The target is the purine-binding chemotaxis protein CheW from Halobacteroidaceae.

Target sequence: MGTMNQFIVFKLASEEFGVEINKVQEILKPQPVTKLPQAAGFIEGITNLRGDIITIIDLRKRLDFPLNDQGEDRILVVKINDIDVGFVVDDASEVIRIEEEQIAAPKKGIAGIKTEYLEGIAKLKERLIIILDLDKILSTEDQIKIEEIAENHQ

Starting minibinder sequence: HLSPKEKKEDEKKMKVLRKEARASFKIADKLYKKFVKEKGGIVSKKEVSDKKEFFLELKESIENIGKLSLRDLKDLNIRLYIFIFRTEEALAQ

This is the structural model for those sequences.
């Protein structure tokens, strides 16, 4: 079994997205989040994962997707520049193998997402999967705020 | 709420996912034992504890696999892939 190029497929609204499995530390069901009233609107708050404080970001809010009330929400815990961040997504139900030749460079933003946030676009049979570059979704300013949140809640 | 047709389709998916989860767990079990043996005295106590907790959660899910819903089985398979990948990565360091 080859483990290279495995992707977790998740949804925001009706669109399918992918992230390389090597970026993902954990997947969580919805759980209580300690709200942070002074944080940016897309920062939901913090939660505890095995003793670690994890900042929770609503990816739908960060990328201007409508919120989904289907009850399938999941949290993808991702390491970004040595910071663990939890991203709330509408659904995450599948791991698939995507070969490099199935991934095309984005020519232009898709689904209202800036090209700089995209690693590529995968075309599989009847599916189009938008591969996100999660390292780019949080600006340097966002990362500084997240580090401060972690330091203040130790 | 599910039609008889939808129930049959879900049962087929669940059979496939159980087989995949059991196969993945065999791999995870071997990797975990290797991690403990080769890295248990080298990495931090927290890393050992975290890996153990994750592994035990997976093992419990496998032991109760017949009781898991279709959605629980999808979650389990994703978590098994993550565990395998993270543990292979730790062994390679």
């Amino acid at each position: 079994m080859g483990t290279m190029n495995q992707f977790i497929v998740f949804k925001l609204a009706s669109e399918e997205f992918g992230v390389e499995i090597n970026k993902v530390q954990e997947i969580l069901k919805p759980q209580p989040v300690t709200k942070l009233p002074q944080a940016a609107g897309f920062i939901e708050g913090i939660t505890n994962l095995r003793g670690d404080i994890i900042t929770i970001i609503d990816l739908r809010k960060r990328l201007d997707f409508p919120l989904n009330d289907q009850g399938e929400d999941r949290i993808l815990v991702v390491k970004i520049n040595d910071i663990d961040v939890g991203f709330v997504v509408d659904d995450a139900s599948e791991v698939i193998r995507i070969e490099e030749e199935q991934i095309a460079a984005p020519k232009k933003g898709i689904a209202g997402i800036k090209t700089e946030y995209l690693e590529g676009i995968a075309k599989l049979k009847e599916r189009l999967i938008i591969i996100l570059d999660l390292d780019k979704i949080l600006s340097t300013e966002d990362q500084i705020k997240i580090e401060e949140i972690a330091e203040n809640h130790q | 709420h599910l039609s008889p047709k939808e129930k049959k389709e879900d049962e087929k998916k669940m059979k496939v996912l159980r087989k995949e989860a059991r196969a993945s767990f065999k791999i995870a079990d071997k990797l975990y034992k290797k991690f403990v043996k080769e890295k248990g005295g080298i990495v931090s106590k927290k890393e050992v504890s975290d890996k153990k907790e994750f592994f035990l959660e997976l093992k419990e899910s496998i032991e109760n696999i017949g009781k898991l819903s279709l959605r629980d089985l999808k979650d389990l398979n994703i978590r098994l892939y993550i565990f395998i990948f993270r543990t292979e990565e730790a062994l390679a360091q």

All complexes here are computed models, and every binding outcome is a prediction drawn from them, not a measurement.

Trial 1 is R71->L, which in the model renders the binder far less sticky toward the target. In the parent (the best design so far), R71 on helix 3 forms salt bridges with the target's E72 and D91 and hydrogen bonds to its A92 backbone, despite the like charge of target R74 nearby. Leucine can supply neither charge nor a side-chain hydrogen bond, which likely explains why the variant finds no reliable binding position.

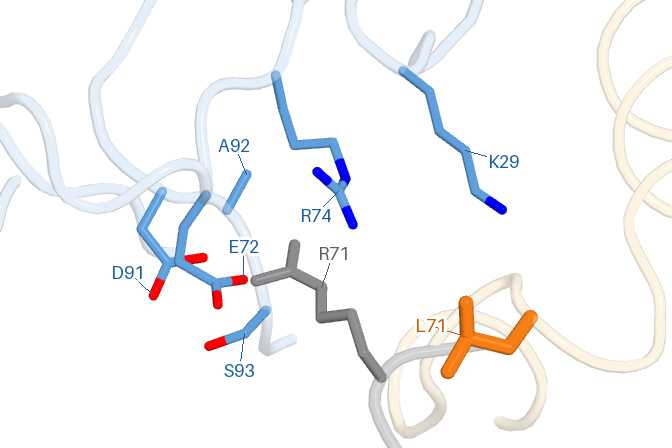
R71->L laid onto the parent's pose near target E72, R74, D91 and A92, with the old side chain gray, the new one orange and the target's residues blue. Throughout, dashed lines are the polar contacts of just the one model drawn; the text follows the consensus of the predictions, so the two can differ.

Were the binder to take on I82->E, as in trial 2, the predicted result would be a large loss of binding. I82, also on helix 3, nestles against the target's I8, I21 and the stretch from V24 to I27. The variant cannot be placed with confidence, plausibly because glutamate brings a charge into a largely hydrophobic patch, close to the target's own acidic E26.

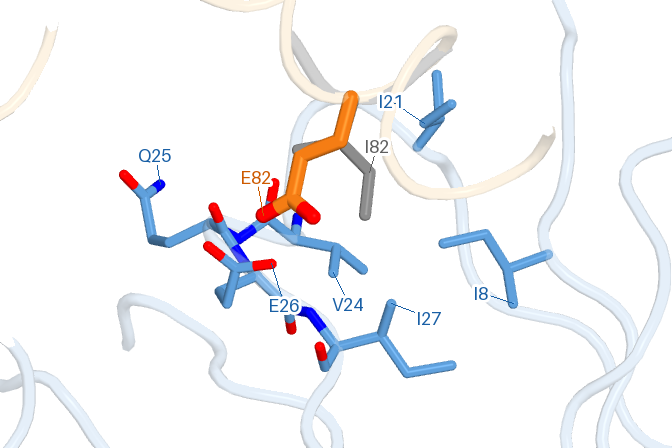
I82->E laid onto the parent's pose among target I8, I21 and V24 to I27.

Trial 3 tests K46->I, and this variant is predicted to bind the target worse. From helix 2, K46 pairs with target D52 and donates a hydrogen bond to the backbone of target R50. Isoleucine can do neither and makes no lasting contact in their place.

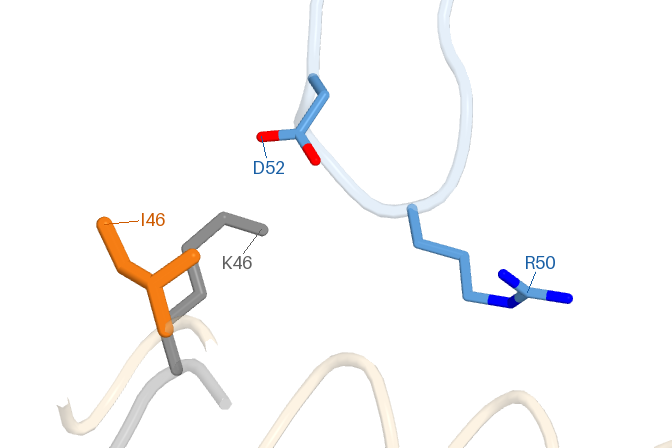
K46->I beside target R50 and D52.

The predicted consequence of D72->E in trial 4 is weakened binding. The binder's D72, on helix 3, forms a salt bridge with target K29, and glutamate keeps it. The contacts do not explain the loss, though the longer, more flexible side chain may suit the spacing less well.

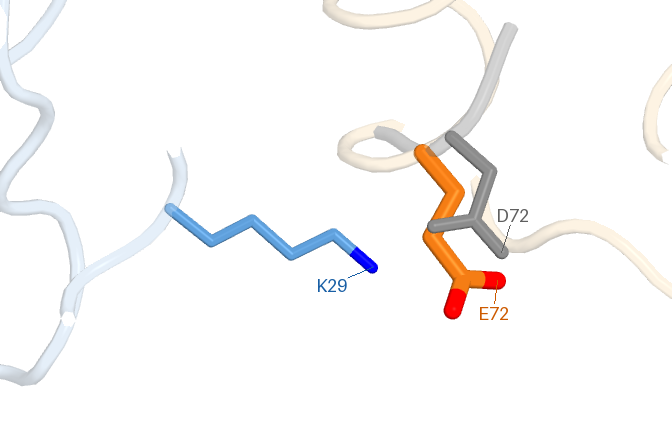
D72->E beside target K29.

Once E53->H + R86->Y is made in trial 5, the modelled interaction with the target is undermined. On helix 2, E53 rests against target R50, which histidine only grazes. On helix 3, R86 touches target N22 and Q25 and hydrogen bonds to the N22 backbone. Tyrosine keeps that bond, adds others to the V24 backbone and to Q25, and shifts its packing from N22 to V24.

Elsewhere, binder K46 loses its bond to the target R50 backbone, binder F54 leaves target E26, and binder D50 moves away from the like-charged target D52. A looser hold by helix 2 may outweigh the new hydrogen bonds, but neither mutation can be blamed alone.

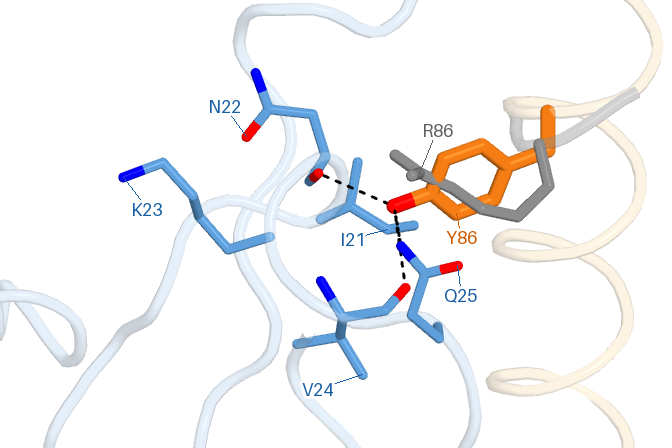
R86->Y beside target N22, V24 and Q25.

In trial 6, the I82->Y variant's predicted affinity sinks far below the parent's. No dependable pose emerges to replace the packing of I82 around target I8, I21 and I27. Tyrosine is uncharged but bulky, with a polar tip, so the patch seems to select for shape as well as hydrophobicity.

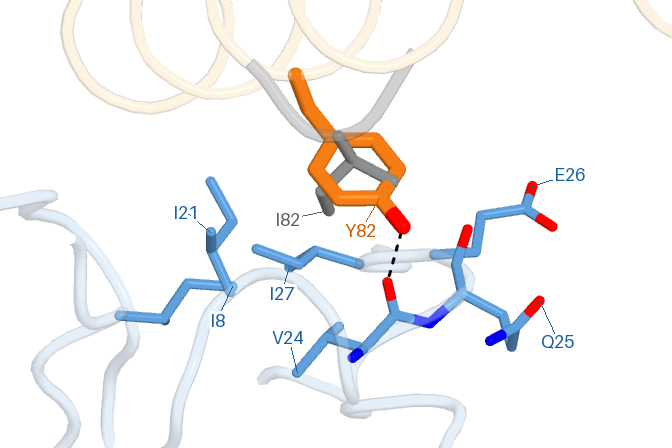
I82->Y among target I8, I21 and V24 to I27.

Trial 7, K46->A, leaves the modelled binder less sticky toward the target. Alanine gives up the links to target D52 and the R50 backbone, and binder F54 also loses its packing against target E26 and R50. Since small and large nonpolar replacements both fall short, lysine's long reach and charged tip are probably what matter.

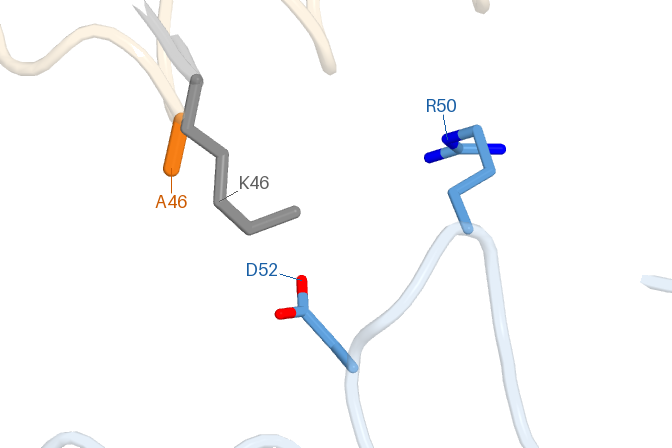
K46->A beside target R50 and D52.

With I42->L in trial 8, the expected result is an improvement in binding. This helix 1 position has no steady contact with the target as either residue, but binder Y81 now packs against target Q6. The effect is presumably indirect, perhaps because leucine suits a helix better than the β-branched isoleucine. The variant becomes the parent.

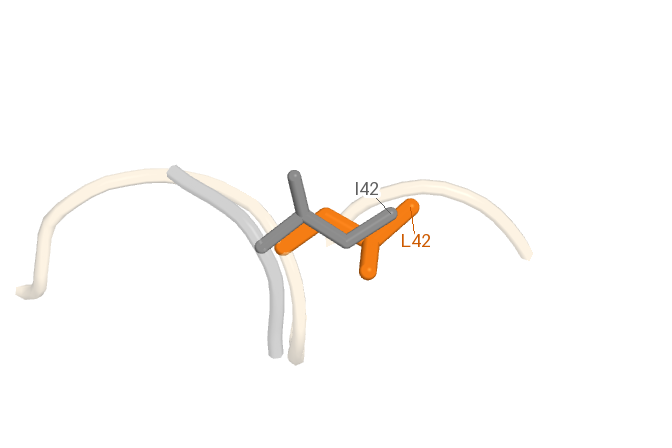
I42->L, with no target residue close enough to be drawn.

Trial 9 adds G41->K, and the variant is predicted to bind the target better. Neither glycine nor lysine holds a contact with the target from this helix 1 position. The only new interface feature brings binder E57 near the like-charged target E26, which does not explain a gain. Replacing a flexible glycine may steady the fold. G41->K is carried forward with I42->L.

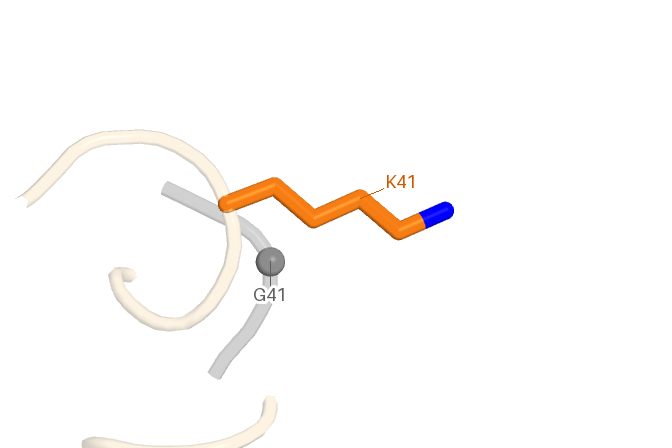
G41->K, with no target residue close enough to be drawn.

The computed consequence of E53->D + I82->R in trial 10 is greatly weakened binding, with no convincing pose for the complex. Aspartate shortens the side chain that lies against target R50, while arginine puts a long, charged group where isoleucine meets target I8, I21 and V24. The mutations are not separated, but the earlier results at position 82 make arginine the likelier cause.

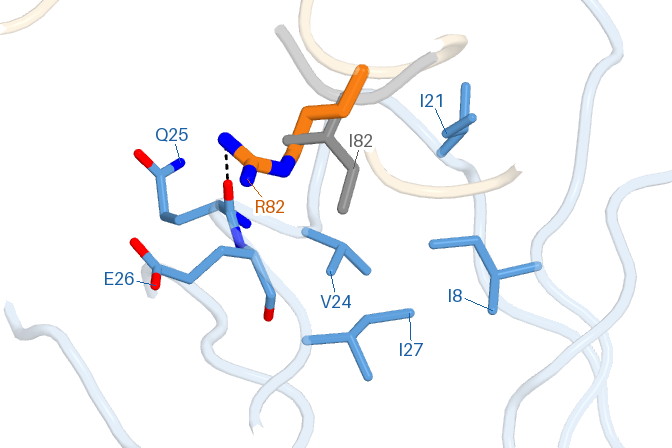
I82->R among target I8, I21 and V24 to I27.

Once K74->I is made in trial 11, the predicted interaction stays about as strong as the parent's. The binder's K74, on helix 3, packs against target S93 without forming a salt bridge, and isoleucine makes the same contact. The charge appears dispensable here, but with no gain the parent is unchanged.

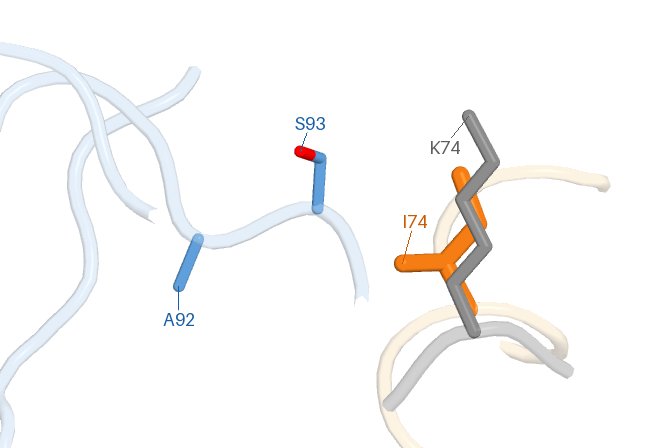
K74->I beside target A92 and S93.

In trial 12, the F85->L variant's computed affinity falls far below the parent's. F85, late in helix 3, lies against target I21, whereas leucine touches target T3 instead. Binder I78 and I82 both lose target I8. Binder R79 trades its packing on target I27 for a hydrogen bond to that residue's backbone, and binder Y81 gains a hydrogen bond to target Q6. Helix 3 seems to shift, giving up hydrophobic packing that the new bonds do not repay.

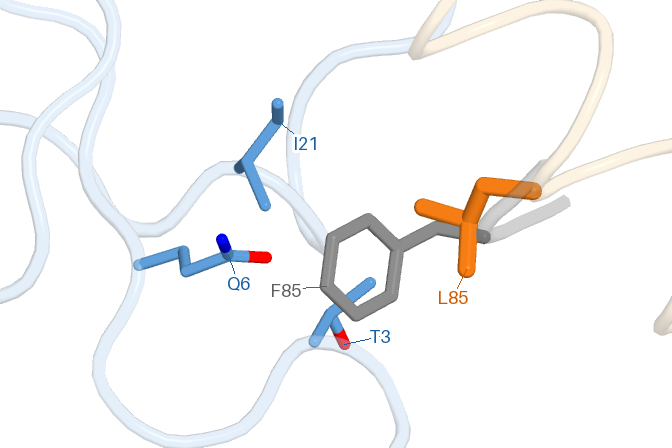
F85->L near target T3, Q6 and I21.

Trial 13, R71->E + Y81->W, makes the binder less sticky toward the target in the model. Glutamate forfeits arginine's links to target E72, D91 and the A92 backbone, and sets a like charge beside E72. Tryptophan, on helix 3, keeps tyrosine's contacts with target Q6 and V95 and also reaches I21. The charge reversal is the likely liability, consistent with trial 1, although tryptophan's own effect is unknown.

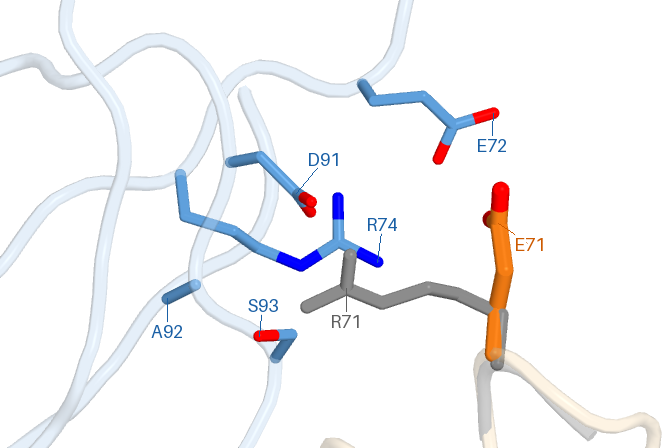
R71->E near target E72, R74, D91 and A92.

Were the binder to take on V16->A + F85->N, as in trial 14, the predicted result would be an improvement in binding. Position 16, on helix 1, has no steady target contact before or after. Asparagine keeps phenylalanine's contact with target I21, the one leucine loses, so holding that contact may matter more than having an aromatic ring. Alanine may favor the helix, but the contacts do not explain the gain and neither mutation is tested alone. Both are carried forward.

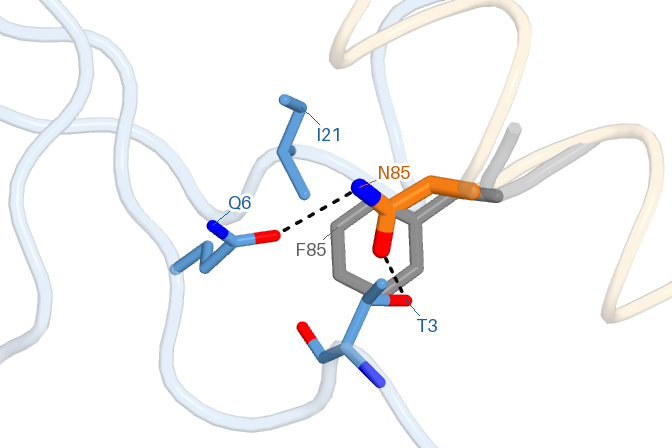
F85->N near target T3, Q6 and I21.

Trial 15 tests K34->L, and the variant is expected to bind the target about the same. Neither lysine nor leucine engages the target from this helix 1 position, which fits the neutral outcome. The parent keeps K34.

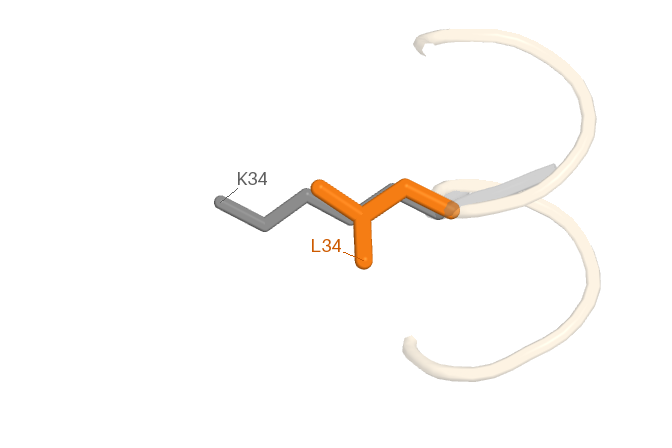
K34->L, with no target residue close enough to be drawn.

The best design is the trial 14 variant, carrying V16->A + G41->K + I42->L + F85->N. It has a confidently modelled interface and is predicted to bind far better than the starting binder.

Final sequence: HLSPKEKKEDEKKMKALRKEARASFKIADKLYKKFVKEKGKLVSKKEVSDKKEFFLELKESIENIGKLSLRDLKDLNIRLYIFINRTEEALAQ

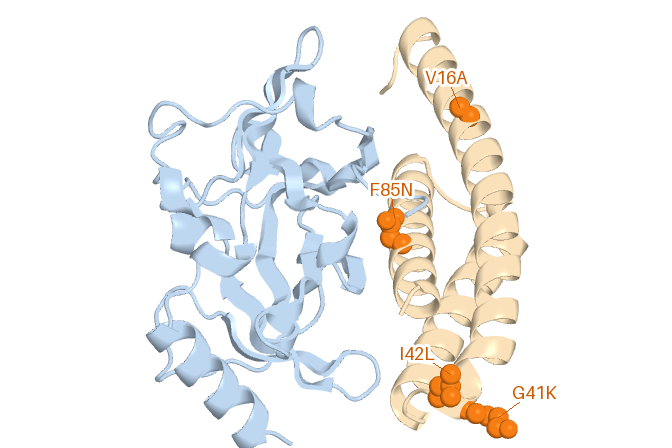
The whole final complex, with the target pale blue, the binder pale orange and the side chains that differ from the start shown as orange spheres.

Against this target, the predictions favor a compact hydrophobic center on binder helix 3. I82 fits the patch around target I8, I21 and V24 to I27, and the untested I78 packs against target I8, I27 and S93 to V95. Charged or bulky aromatic residues at position 82 are best avoided. At position 85, phenylalanine and asparagine both maintain contact with target I21, while leucine is disfavored.

Around that center, the predictions favor matched charges: binder R71 for target E72 and D91, binder K46 for target D52 and the R50 backbone, and binder D72, in preference to glutamate, for target K29. Binder E57, D75 and R79 add salt bridges to target R50, R74 and E26 respectively, though none is varied. Extra hydrogen bonds do not appear to compensate for disturbing these anchors or the central packing. Every predicted gain includes a helix 1 mutation with no steady target contact, so the models favor keeping the anchors and refining the scaffold that holds them.